The target is an RNA polymerase sigma24 factor from Actinomycetes, one of the proteins that direct bacterial transcription to particular promoters. Its site combines helices and loops, with hydrophobic side chains bordered by arginines.

Target sequence: MRSDEDQDRRQFSEYFAARQDVVRRTAYLMCGDWHWADDLTQSAFIRLAAGWHRIRDPQAVDAFVRTCLVRAYLSETRRMWRRRERPVAEPPDVAGADDDAEAATRRVVFARALRQVPPRQRVTLVCRFYQGMDVAETAAVLGCSEGTVKSQTARGLATLREILGDAVTVAAPAWATEGSA

Starting nanobody (VHH): QVQLVESGGGLVQPGGSLRLSCAASGFDFEFSVMNWVRQPPGKGLEWVSGILAAIGLATYADSVEGRFTIIRDNDKKMVYLQMTSLKTEDTAVYYCAKDKNDNFWGPYNLDNLESEGQGTQVTVSS

Predicted starting complex, target first:
């Protein structure tokens, strides 16, 4: 009873410590604001904590968090749309600041380019190519058809290519050399 | 169904150049993420470079950046690795690999990279 609750608490805390940075970076790629990204990350982990005891498969935990994060973002974006609320002005990115893993200039350029992709296309690209979700999984999370995922992917990639122009090389992502997800 | 055939390896002197080729079939190449990985003698697999085929967006390991160029040809379904300024440390068997989850920007896992070919040997020695 109390022992089971203590074990669940430890397992959740270990998962949180291991994954919070990846989830936070994913949120930032979608929203472009570190404070908003922190709020989205917190929302996703609050939902995970509430459902922790029902999840048995480690792969299911990662999928659940990814879904929670994306849906929290879409819900907030829809709320702002309904209220005609303007997003807070995006602060300038500070490349190389304070030992952040995002110090490399090419990573900052890519993040800025991704921010210029229309929001629905951007979220679709993040799901497909950052979170590694296939078309069917992305469709389920976004609540749309596979055809819509394919068309949003194609449009998003075309937009991203236009923004990046001849600069088709980006620095290796810092996480590409770490080996863990 | 996924088939990847590497070629173009050989023996070169330090400072030399070599171009590797990978012929791909059995999947939607345009929307794939293609990679080169290598296995140095007596060591494990090491990621070298990746490319998002749809737009030609490339990434490189720090050890090869500036010396190697990954290229794709969507019409021919080919991936190339142009290697210049080769060093003895570049000696390895090189494999073309598809990321089964199409992960390009996120945390990568070598276990997700599917290599189907025998690889191609690159030997850099005096």
């Amino acid at each position: 009873m109390r022992s089971d609750e203590d074990q669940d608490r430890r397992q959740f805390s270990e998962y949180f410590a291991a994954r919070q940075d990846v989830v936070r970076r994913t949120a930032y790629l979608m929203c472009g604001d570190w404070h908003w990204a922190d709020d989205l990350t917190q929302s996703a982990f609050i939902r995970l904590a509430a459902g922790w005891h029902r999840i048995r498969d480690p792969q299911a935990v990662d999928a659940f968090v990814r879904t929670c994060l994306v849906r929290a973002y879409l819900s907030e974006t829809r709320r702002m749309w309904r209220r005609r609320e303007r997003p807070v002005a995006e602060p300038p990115d500070v490349a190389g600041a304070d030992d952040d893993a995002e110090a490399a200039t090419r990573r900052v350029v890519f993040a800025r380019a991704l921010r210029q992709v229309p929001p629905r296309q951007r979220v679709t690209l993040v799901c497909r190519f950052y979170q590694g979700m296939d078309v069917a999984e992305t469709a389920a999370v976004l609540g749309c058809s596979e055809g819509t995922v394919k068309s949003q992917t194609a449009r998003g990639l075309a937009t991203l290519r236009e923004i990046l122009g001849d600069a088709v090389t980006v620095a290796a992502p810092a996480w590409a050399t770490e080996g863990s997800a | 169904q996924v088939q990847l055939v590497e070629s173009g390896g050989g023996l070169v002197q330090p400072g030399g150049s070599l171009r590797l080729s990978c012929a791909a079939s059995g999947f939607d190449f345009e929307f794939s993420v293609m990679n080169w990985v290598r296995q140095p003698p007596g060591k494990g697999l090491e990621w070298v470079s990746g490319i998002l085929a749809a737009i030609g967006l490339a990434t490189y390991a720090d050890s090869v950046e500036g010396r190697f160029t990954i290229i794709r040809d969507n019409d021919k379904k080919m991936v190339y690795l142009q290697m210049t300024s080769l060093k003895t440390e570049d000696t390895a068997v090189y494999y073309c690999a598809k990321d089964k989850n199409d992960n390009f920007w996120g945390p990568y896992n070598l276990d997700n990279l599917e290599s189907e070919g025998q690889g191609t040997q690159v030997t850099v020695s005096s």

All structures and binding effects here are predicted by computation, and none is measured. Numbering is sequential along each chain, not by an antibody scheme. Replacements are always in the binder, and each round is built on and compared with the best design so far.

## Round 1

Problem: L57 touches target F110, L164, V168 and V170. W105 contacts target F110, L125, F129, Y130 and L160. What does L57R+W105I do?

Solution: The variant ranks lower and has no reliable pose. A charge among hydrophobic residues and the loss of a broad ring are both plausible costs.

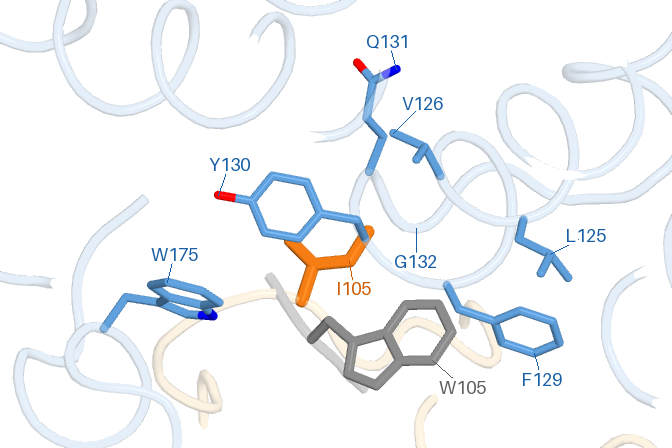
W105I overlaid on the earlier pose, with the old side chain gray, the new one orange, and target residues including F129 and Y130 blue. In every panel, a dashed line is a polar contact in that particular model; the description keeps to bonds found in a majority of the models.

## Round 2

Problem: A58 forms backbone hydrogen bonds with target V168 and V170, and T59 rests against V170. How does A58F+T59W fare?

Solution: It is disfavored by the calculation, and its placement is uncertain. Two large rings may crowd the closely paired backbones.

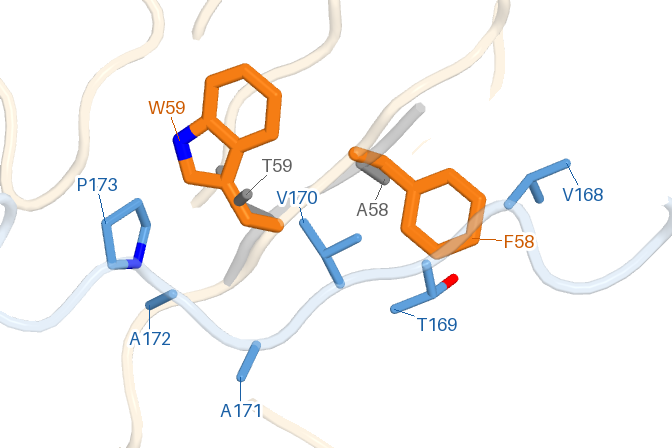
A58F+T59W on the earlier pose, beside target V168 through P173.

## Round 3

Problem: L57 and T59 share target V170, while N101 touches target G132. What follows from L57V+T59M+N101E?

Solution: This ranks lower, with no dependable structure. Valine may reach the hydrophobic patch less well, though its effect is not isolated.

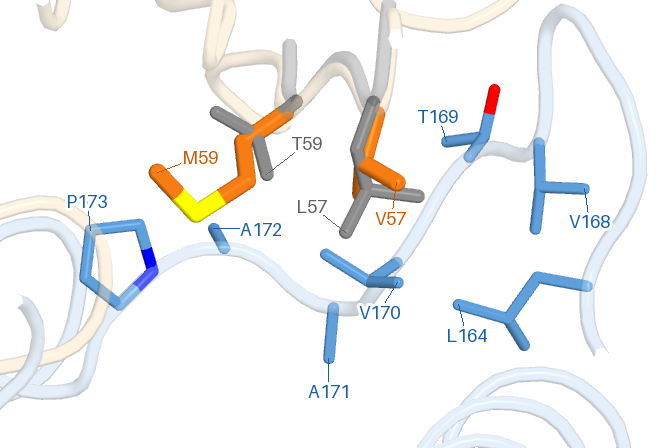
L57V+T59M near target L164, V168 and V170.

## Round 4

Problem: D102 forms a salt bridge with target R128, and Y108 touches target A176. Where does D102L+Y108Q rank?

Solution: It ranks lower, and its contacts are unresolved. Leucine cannot form a salt bridge, but either replacement could be responsible.

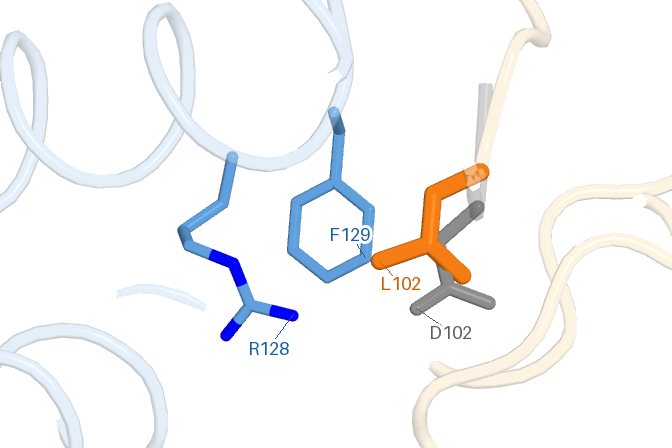
D102L beside target R128 and F129.

## Round 5

Problem: V33 only grazes target F129, and G56 has no consistent partner. What happens with V33L+G56V?

Solution: The calculation disfavors it and settles on no clear pose. The sparse original contacts do not explain the result.

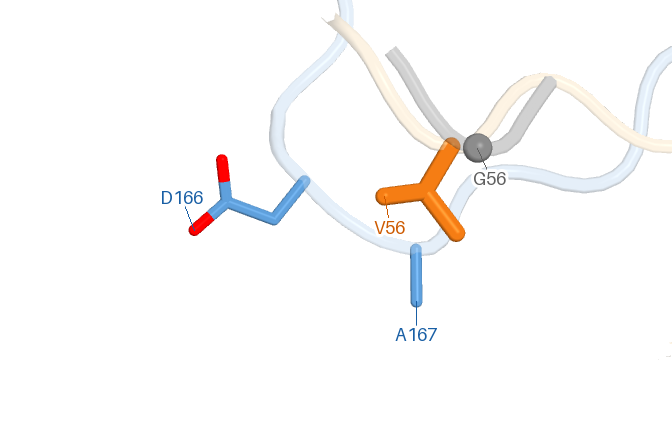
G56V near target D166 and A167.

## Round 6

Problem: A58 and T59 lie along target V170, and D102 pairs with target R128. How does A58G+T59I+D102E compare?

Solution: It ranks lower. Glutamate keeps the charge but lengthens the side chain; without a trustworthy pose, the cause remains open.

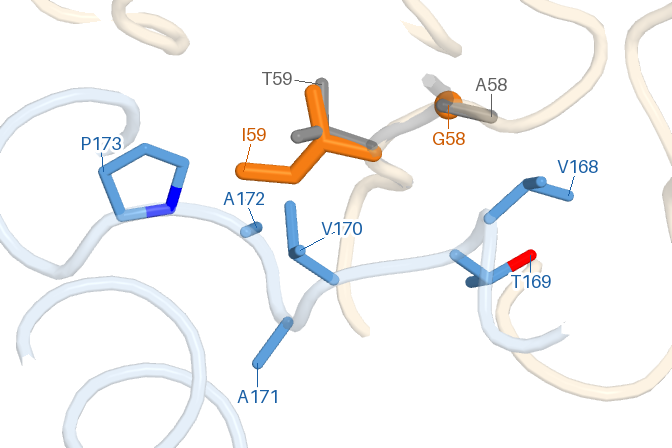
A58G+T59I on the earlier pose, along target V168 through P173.

## Round 7

Problem: The G106 backbone hydrogen-bonds to target W175, and P107 sits against target V22 and W175. What does G106S+P107S do?

Solution: The pair is disfavored, so the starting design still leads. No reliable pose emerges, but serines may disturb a loop shape that glycine and proline support.

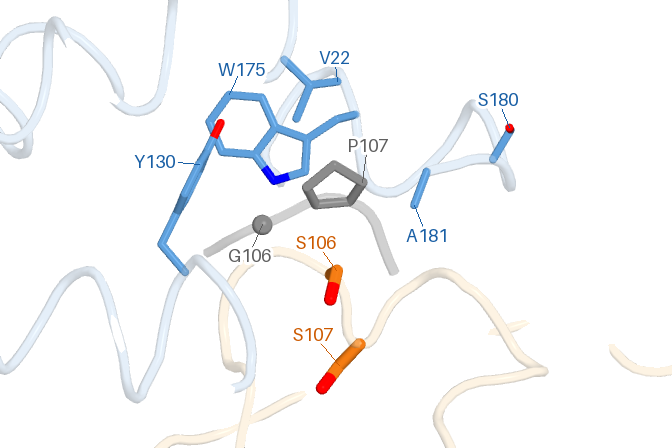
G106S+P107S on the earlier pose, near target V22 and W175.

## Round 8

Problem: F31 touches target T153 and L157, L57 sits in the patch around target F110, and Y108 meets target A176. What follows from F31Y+L57F+Y108R?

Solution: It ranks far higher and becomes the best design so far. In a shifted pose, Y31 meets target A154 and L157, and F57 rests on target F110. I55 gains target L160, while A58 loses its backbone bond to target V170.

Aromatic packing on target F110 may help, but no replacement can be credited alone. R108 lies near target R66, a like charge, so it need not be beneficial.

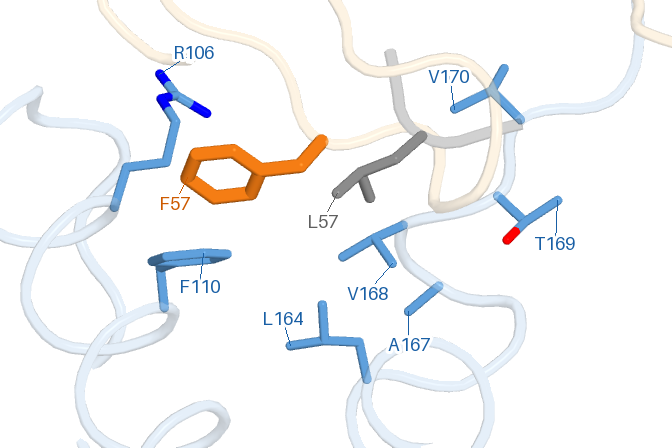
L57F among target R106, F110 and L164.

## Round 9

Problem: N101 hydrogen-bonds to the target G132 backbone, D102 pairs with target R128, and W105 now touches target R107, F110 and Y130. Where does N101R+D102G+W105F rank?

Solution: It ranks about level and is not carried forward. R101 keeps the backbone bond and adds a salt bridge to target E137, perhaps offsetting the one lost with D102. F105 still offers a ring to target F110 and Y130.

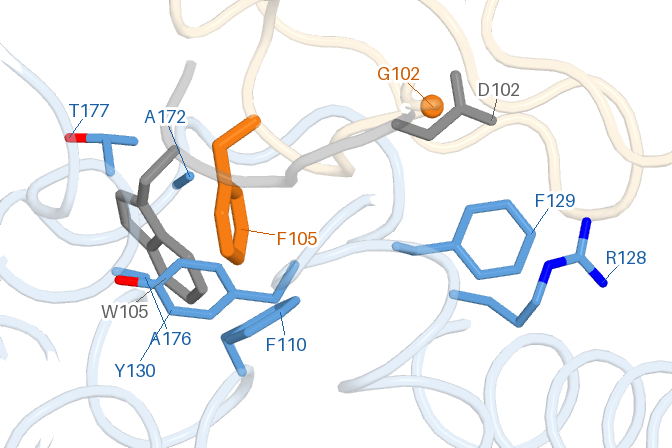
D102G+W105F with target F110, R128, F129 and Y130.

## Round 10

Problem: Y31 contacts target A154 and L157, and I55 lies against target L157, L160 and R161. How does Y31K+I55F fare?

Solution: It is strongly disfavored and cannot be placed reliably. Lysine may cover this helix poorly, or phenylalanine may be too bulky for the space isoleucine fills.

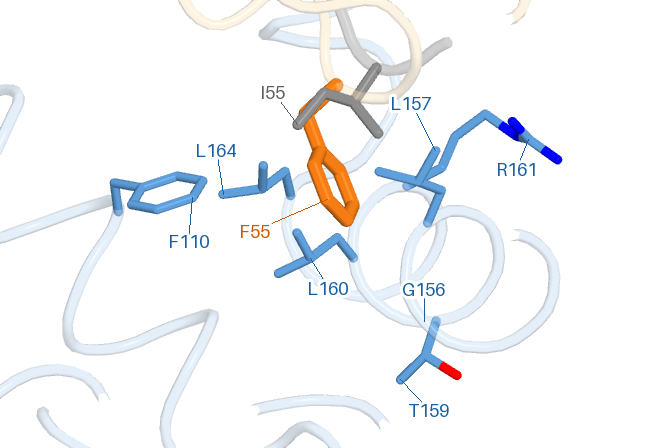
I55F on the earlier pose, beside target L157, L160 and R161.

## Round 11

Problem: V33 and A58 only brush target F129 and R106, respectively. What happens with V33Y+A58Y?

Solution: The variant ranks far lower, with no dependable pose. Light contact need not mean spare room, and either tyrosine may crowd its surroundings.

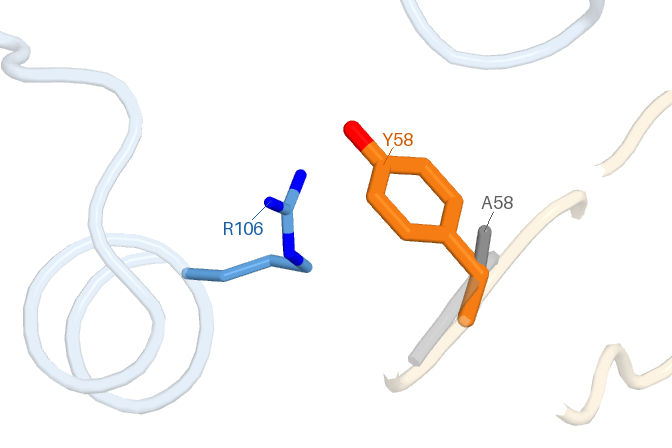
A58Y on the earlier pose, near target R106.

## Round 12

Problem: A58 grazes target R106, while W105 lies against target R107, F110 and Y130. What does A58G+W105Y do?

Solution: It is favored by the calculation, and both replacements are carried forward. G58 still grazes target R106, Y105 retains target R107 and Y130, and F57 gains target V109. Glycine may let the neighboring ring settle, though this pairing cannot show that alone.

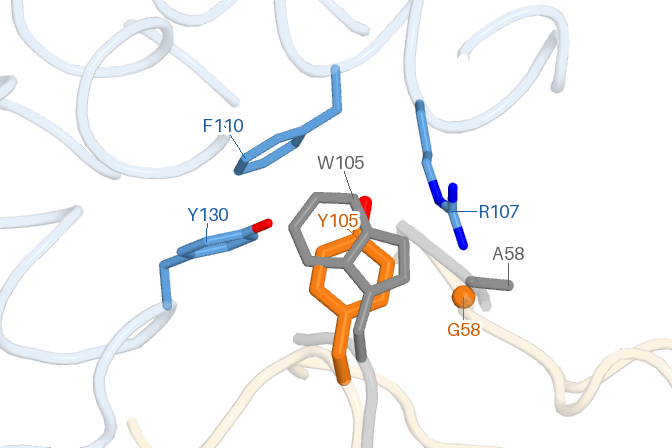
A58G+W105Y with target R107, F110 and Y130.

## Round 13

Problem: F104 touches target F110 and bonds backbone to backbone with target F129. Y105 contacts target R107 and Y130. How does F104L+Y105W compare?

Solution: It ranks higher and becomes the best design so far. L104 preserves both contacts, and W105 adds target R106. The G58 backbone now hydrogen-bonds to that arginine, which loses its salt bridge with binder E65. The smaller leucine may leave room for the broader tryptophan.

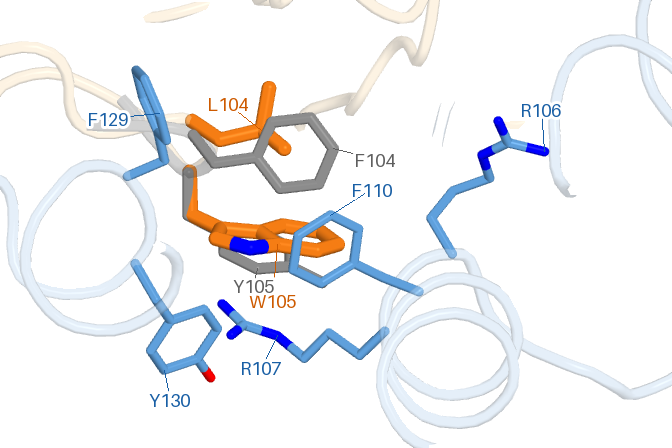
F104L+Y105W among target R106, R107, F110, F129 and Y130.

## Round 14

Problem: L52 rests on target F129, and N101 hydrogen-bonds to the target G132 backbone. What follows from L52D+N101S?

Solution: The calculation strongly disfavors it, leaving the pose uncertain. Aspartate probably suits an aromatic surface poorly, and serine may be too short to keep the bond.

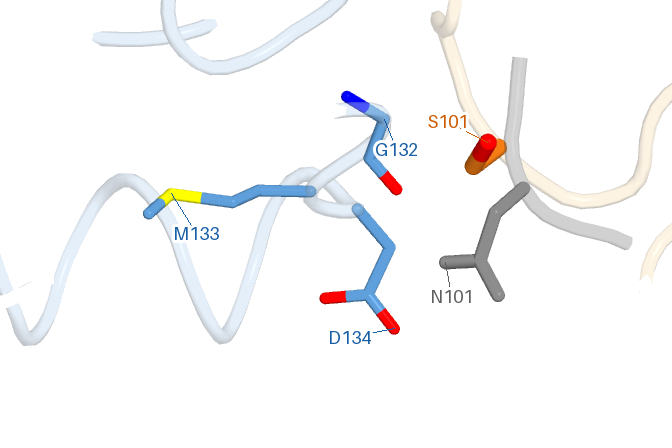
N101S on the earlier pose, beside target G132, M133 and D134.

## Round 15

Problem: F57 contacts target R106, V109, F110 and L164. N103 bonds to the target Y130 backbone, and W105 touches target R106, R107 and Y130. Where does F57L+N103Y+W105Q rank?

Solution: It ranks lower and is set aside. The pose moves: L57 meets target F110, V170 and A172, Y103 lies along target Y130 through G132, and Q105 touches target Y130 and A176. Lost packing and hydrogen bonding at target R106 may outweigh these contacts.

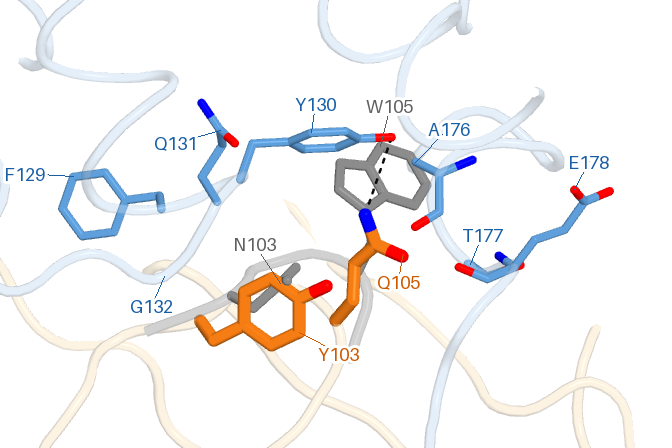
N103Y+W105Q near target Y130, Q131, G132 and A176.

## Round 16

Problem: G58 and W105 both engage target R106, through a backbone bond and packing, respectively. How does G58Y+W105L fare?

Solution: It ranks far lower. The binder shifts, with Y58 forming backbone bonds to target V170 and A172, and L105 touching target A176. F57 loses target R106 and V109, suggesting that the new loop contacts are a poor trade for those on the helix.

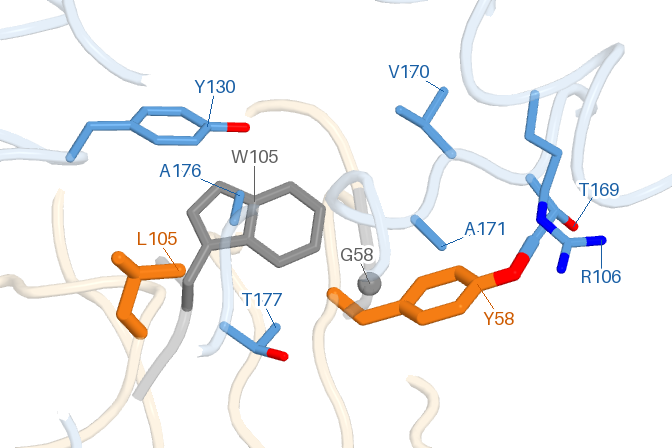
G58Y+W105L with target R106, Y130, V170 and A176.

## What the target wants

The best design overall comes from round 13. It carries F31Y+L57F+A58G+F104L+Y108R, ranks far higher than the start, and has a confidently predicted interface.

Final sequence: QVQLVESGGGLVQPGGSLRLSCAASGFDFEYSVMNWVRQPPGKGLEWVSGILAAIGFGTYADSVEGRFTIIRDNDKKMVYLQMTSLKTEDTAVYYCAKDKNDNLWGPRNLDNLESEGQGTQVTVSS

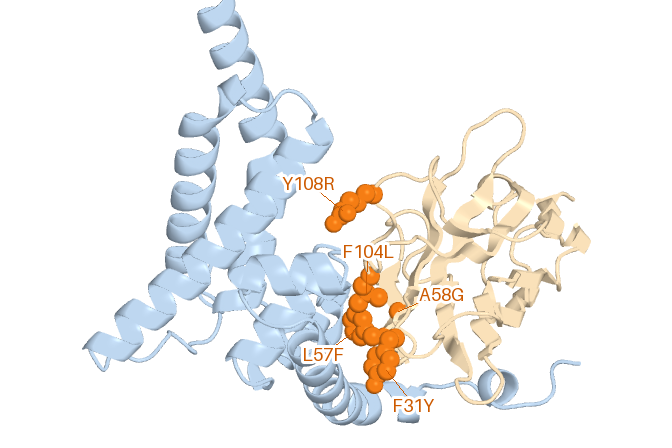
The final complex, with the target pale blue, the binder pale orange, and side chains that differ from the start as orange spheres.

The predictions favor a hydrophobic center, with F57 and L104 against target F110, L52 against target F129, and Y31 and I55 along the target helix bearing L157. Position 105 appears to need an aromatic ring beside target Y130, and position 58 a small residue, with glycine's backbone reaching target R106.

Around this center, N101 and N103 hydrogen-bond to the target backbone, and D102 pairs with target R128, although one variant loses that bridge and stays level. Binder framework residues R19, I71, Y80 and Q82 surround target W175.

The predictions disfavor variants with large rings at 55 or 58, charges at 31, 52 or 57, nonaromatic residues at 105, or serines at 106 and 107. Because every round combines replacements, these preferences are inferred from patterns across variants.